# Side-chain choices in a minibinder against a bacterial toxin

The target is a bacterial toxin, or possibly one domain of it: MAFYWNEDKNKQLKNQRAISFERIVVAIEEGHLIDVFENPNKEKYQNQLIMIVDIDGYAVCVPCVKEDNGDYFLKTLFPSRKYTKVYDLGGNK

The starting design is an 88-residue minibinder: QPSPKDDLDFLIEEAQELADQGNSLAKIVLKALKKLKNAGAEPDEEYEELLDTAMFLLFQASLGSDEDEKGLKSAQEFADEVAAYIAQ

The site on the toxin has a hydrophobic patch formed by I50, C61, P63 and F78, bordered by basic K9, R17, R81 and K82 and polar N39, Y45 and Q48. Binder helix 3 crosses the patch, helix 1 runs past target K9 and R17, and the binder's N-terminus lies beside target P79 and R81.

All structures here come from models, and all effects on binding are predictions drawn from them, with nothing measured. Each mutant is compared with the parent sequence, meaning the best design up to that point. Mutations are always in the binder.

## Helix 3 and its surroundings

S65T scores level with the parent sequence. In the loop after helix 3, serine rests against target Y45, whereas threonine finds no lasting partner. The loss appears to cost little, though new helix 1 contacts may offset it. Like any mutant that fails to score above the parent sequence, this one is set aside.

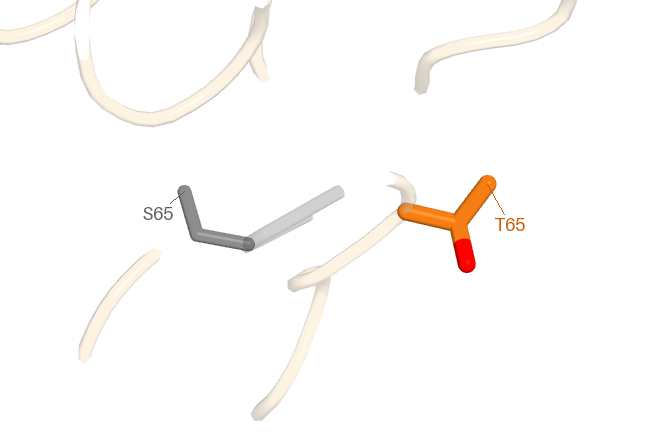
S65T, with the old binder overlaid on the new pose, the old side chain gray and the new one orange; target residues, blue in close-ups, are too distant to be drawn. These views use one predicted model apiece and draw its polar contacts as dashes; the text goes by what most predictions agree on, which may be fewer bonds.

F56L also makes no appreciable difference. The helix 3 phenylalanine lies against target I50 and Y83, while leucine only grazes I50, suggesting that the ring is dispensable.

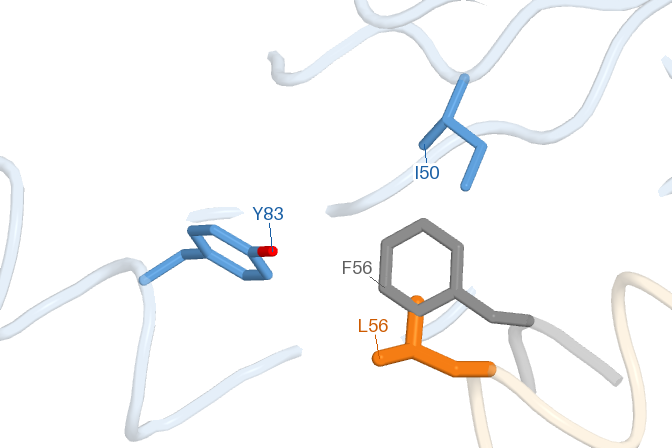
F56L with target I50 and Y83.

With F10E, the design again scores about the same. This helix 1 ring leans on target L13 and R17. Glutamate gives up L13 but adds a salt bridge and a backbone hydrogen bond to R17, apparently an even trade of nonpolar for polar contact.

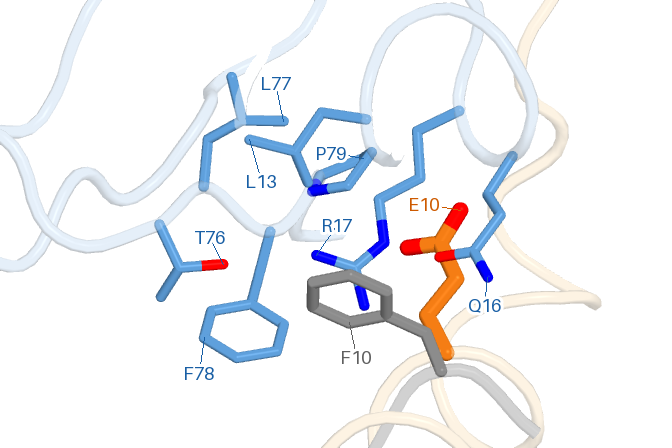
F10E near target L13, R17, F78 and P79.

F59M scores far above the parent sequence and is carried forward. On helix 3, phenylalanine touches target Q48, L49, I50 and P63. Methionine keeps I50 and P63 and reaches C61 and F78, while neighboring binder L58 also meets F78. Both side chains are hydrophobic, so the likely difference is shape: a flexible, unbranched chain can follow a surface that a rigid ring fits less well.

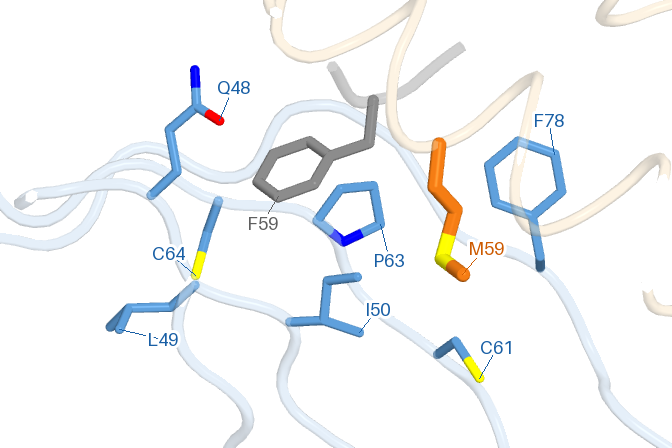
F59M among target Q48, I50, C61, P63 and F78.

## Helix 1 and the polar rim

D6Y scores on a par with the parent sequence, which now contains M59. Aspartate only brushes target R17, and tyrosine settles against it. An added contact evidently need not improve predicted binding.

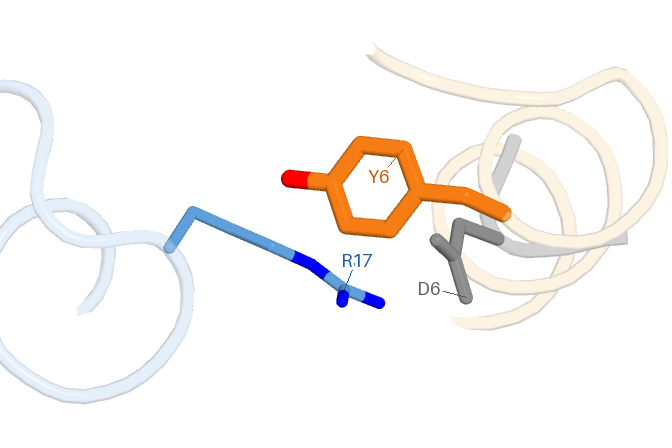
D6Y beside target R17.

S65N leaves the result essentially unchanged. Asparagine preserves the loop's contact with target Y45 and adds a hydrogen bond to target Q48. At the rim, such a bond may do little more than replace one with water.

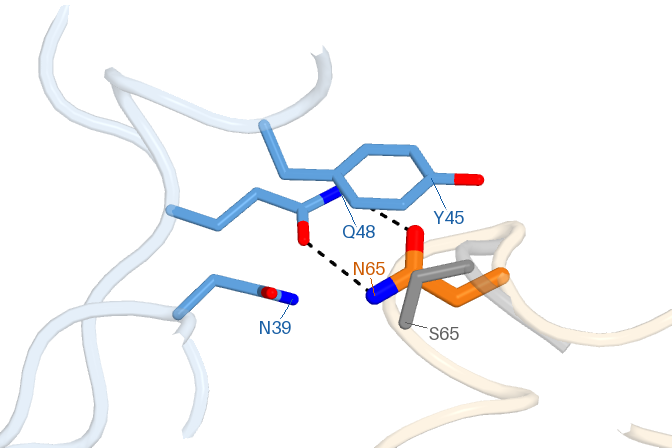
S65N with target N39, Y45 and Q48.

E14Q scores above the parent sequence and is retained. The helix 1 glutamate forms a salt bridge with target K9, hydrogen-bonds to T76 and touches F78. Glutamine keeps the T76 and F78 contacts and hydrogen-bonds to target K9 and Q16. An amide can both donate and accept hydrogen bonds, which may help here, as may a new bond between binder E17 and target Q12.

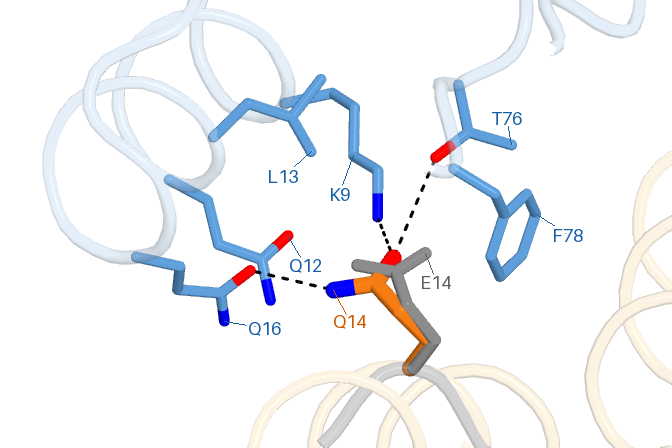
E14Q among target K9, Q16, T76 and F78.

The double mutant L36Y+S65N scores below the parent sequence. N65 again keeps target Y45 and bonds to Q48, while position 36, on helix 2, makes no persistent contact with the toxin as either residue. The interface contacts do not explain the decline.

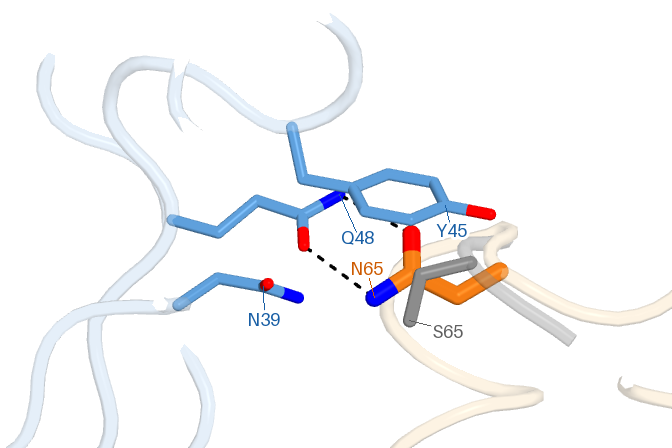
The S65N mutation of L36Y+S65N, with target N39, Y45 and Q48.

S65N alone scores level with that same parent sequence. It makes the same contacts with target Y45 and Q48, although binder E17 loses its bond to target Q12. This comparison points to L36Y as the liability in the pair, perhaps because tyrosine disturbs the binder's own packing.

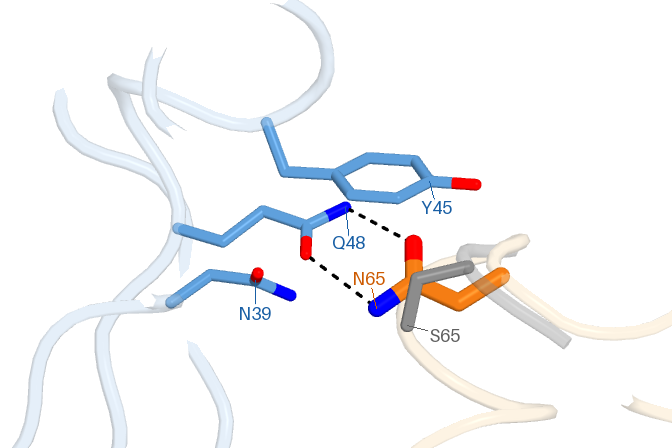
S65N alone, beside target N39, Y45 and Q48.

D7E brings no clear change. The longer helix 1 side chain leaves its salt bridge with target R17 and lies against target R81. Binder E13 forms a bridge to R17 instead, which may compensate.

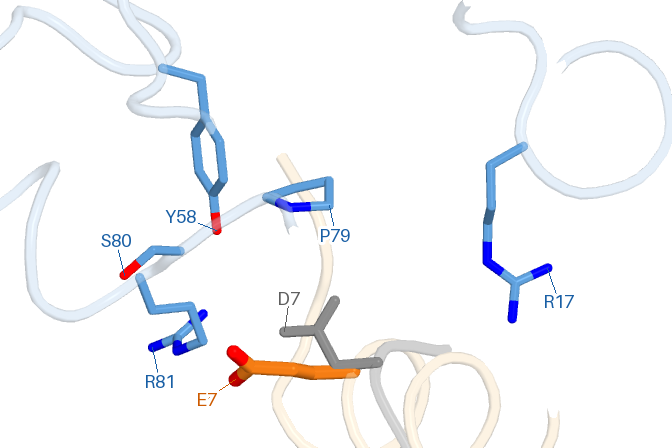
D7E with target R17, Y58 and R81.

## The flanks of helix 3

D52W scores below the parent sequence. The helix 3 aspartate sits against target K82, and tryptophan touches both K82 and Y83. Despite this wider contact and a new salt bridge from binder E49 to K82, a bulky neutral ring may suit this basic edge less well than a small acid.

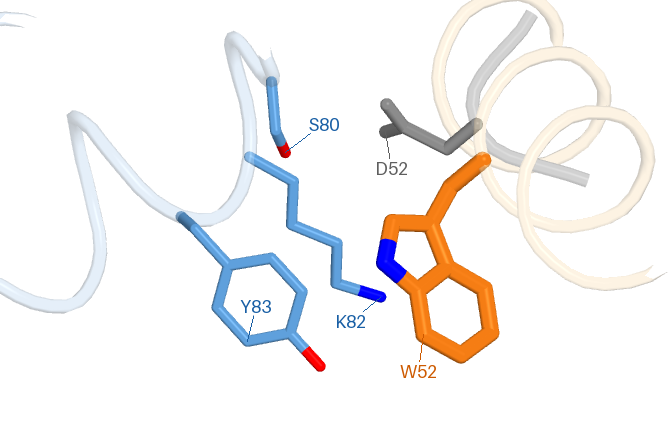
D52W with target S80, K82 and Y83.

G71Y scores above the parent sequence and joins M59 and Q14. Glycine on helix 4 has no side chain to offer the toxin, whereas tyrosine reaches target N39 with a hydrogen bond. Binder D68 also engages target Y45, and binder Q1 bonds to target N92. The gain plausibly comes from extending the interface.

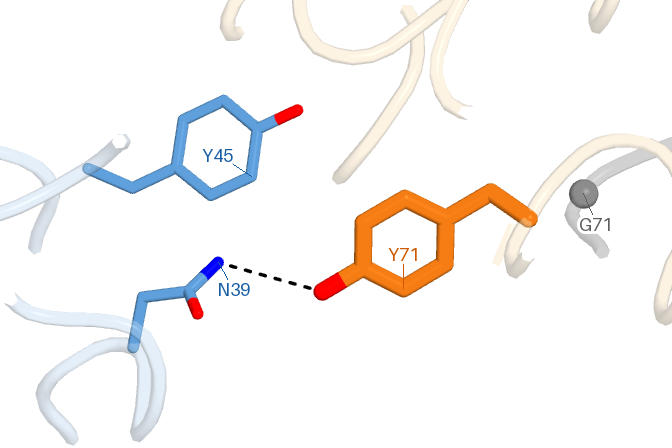
G71Y with target N39 and Y45.

## The N-terminus and helix 1

P2Y+Q14D scores above the parent sequence, and both mutations are carried forward. Proline contributes a backbone hydrogen bond to target R81. Tyrosine keeps it, lies against target Y58 and P79, and hydrogen-bonds to the backbone of target R17. At position 14, aspartate retains target T76 and F78, gives up Q16, and forms salt bridges with K9 and R17. Either mutation could be responsible, and this mutant cannot separate them.

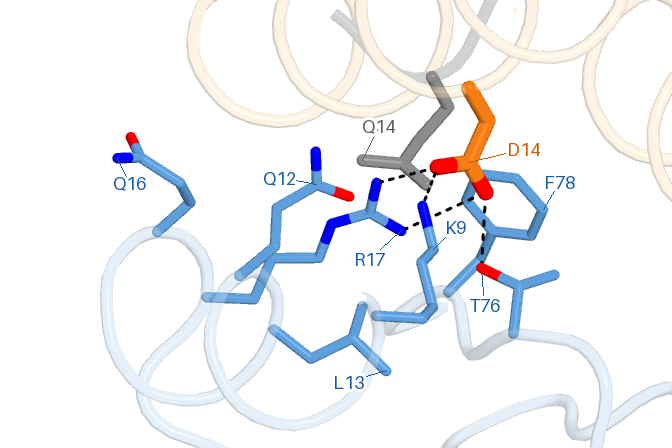
The Q14D mutation of P2Y+Q14D, with target K9, Q16, R17, T76 and F78.

E17W scores far below the new parent sequence. The helix 1 glutamate pairs with target K9, while tryptophan spreads over target N6, K9 and Q12 without a balancing charge. Binder E13 also loses its salt bridge to target R17, and binder M59 its contact with target C61. These losses probably outweigh the added surface.

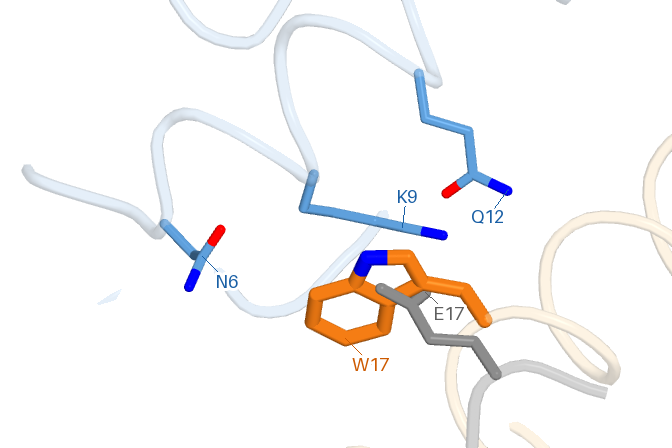
E17W with target N6, K9 and Q12.

The reversion Y2P lands far below the parent sequence. The backbone bond to target R81 survives, but the tyrosine's contacts with target R17, Y58 and P79 disappear. Because D14 stays in place, this mutant isolates Y2 as a major contributor and suggests that it drove the earlier gain.

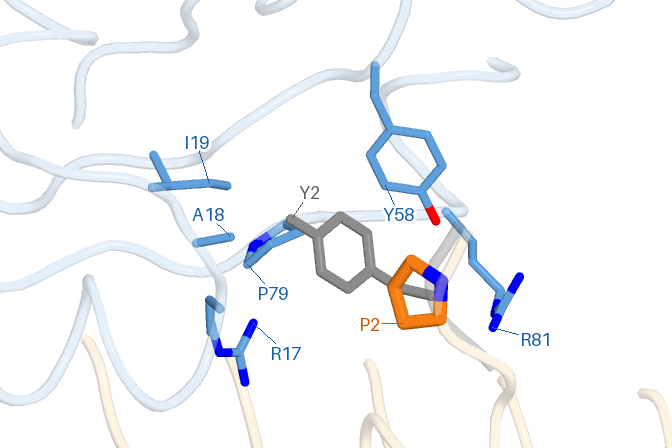
Y2P among target R17, Y58, P79 and R81.

## The edges of the interface

Q60N+S65W scores below the parent sequence. Shortening residue 60 on helix 3 removes its hydrogen bond to target N39 and leaves only a glancing contact with target I50. Tryptophan keeps serine's contact with target Y45, adds N39 and Q48, and hydrogen-bonds to Q48. The lost bond or the added bulk could be at fault, since neither mutation is tested alone.

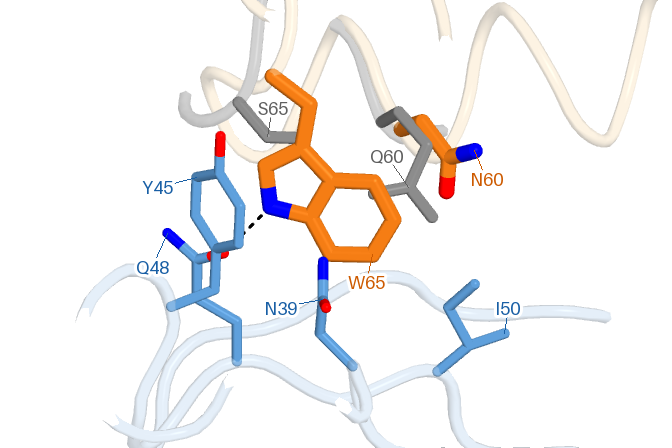
Q60N+S65W with target N39, Y45, Q48 and I50.

E48V scores about the same as the parent sequence. Valine on helix 3 gives up the salt bridge with target R81 and scarcely reaches that residue. Binder D7 now pairs with R81, possibly covering the loss.

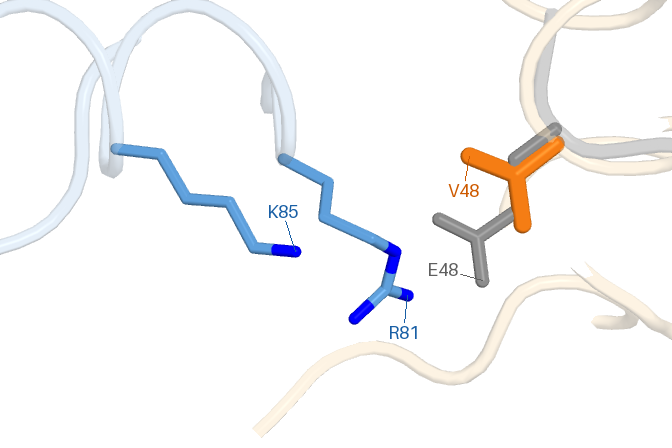
E48V with target R81 and K85.

With Y2L, the design scores far below the parent sequence. Like proline, leucine keeps only the backbone bond to target R81, losing R17, Y58 and P79. Hydrophobicity alone seems insufficient: the position appears to reward tyrosine's combination of a flat ring and a hydrogen-bonding tip.

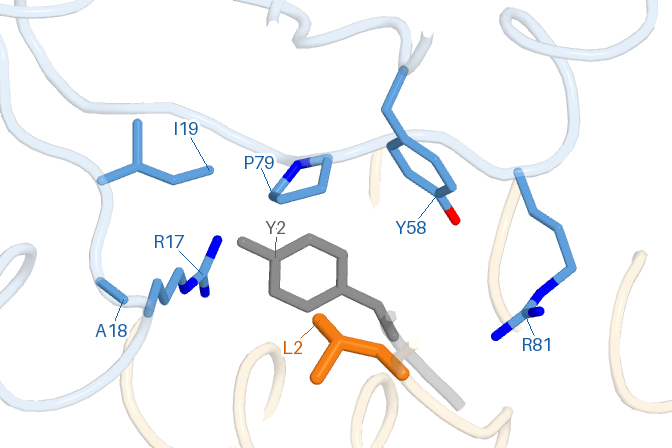
Y2L among target R17, Y58, P79 and R81.

L63V scores level with the parent sequence. At the end of helix 3, both residues make a backbone hydrogen bond to target Q48 and touch target Q48, P63 and C64. Valine also meets target V65, with no evident benefit.

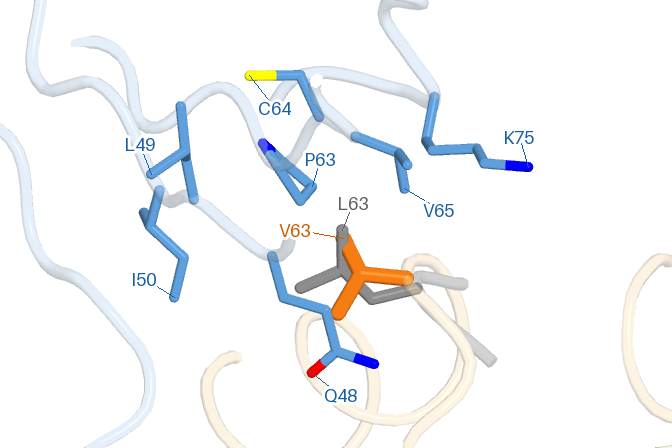
L63V with target Q48, P63, C64 and V65.

## The interface as a whole

The best design differs from the start by P2Y+E14D+F59M+G71Y. It scores far above the starting design, and its interface is predicted with confidence.

Its sequence is: QYSPKDDLDFLIEDAQELADQGNSLAKIVLKALKKLKNAGAEPDEEYEELLDTAMFLLMQASLGSDEDEKYLKSAQEFADEVAAYIAQ

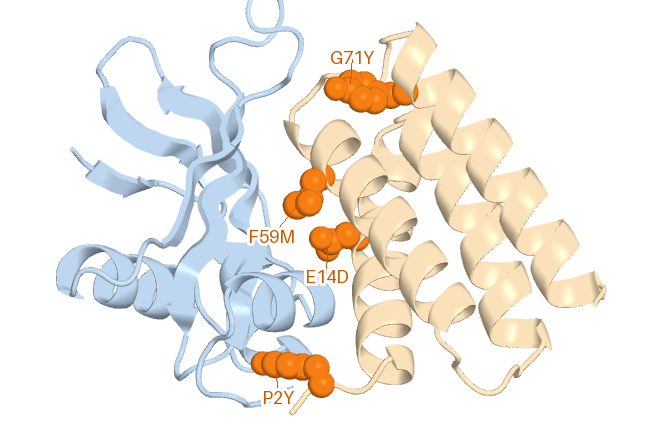
The whole final complex, with the target pale blue, the binder pale orange and the side chains that differ from the start shown as orange spheres.

The predictions most strongly favor a flexible methionine at binder position 59, fitted to target I50, C61, P63 and F78, and a tyrosine at position 2, against target Y58 and P79 and bonded to the R17 backbone. They also favor tyrosine at 71, long enough to reach target N39.

Along helix 1, the models prefer polar partners for target K9 and R17, notably glutamate at binder position 17. At 14, glutamine scores above glutamate, and aspartate serves in the best design without being shown to help on its own. The single substitutions tried at 6, 7, 10, 48, 56, 63 and 65 make little difference.

The predictions argue against proline or leucine at 2, tryptophan in place of the acids at 17 and 52, the Q60N+S65W pair, and probably tyrosine at 36. On this toxin, matching local shape and charge appears to matter more than covering extra surface.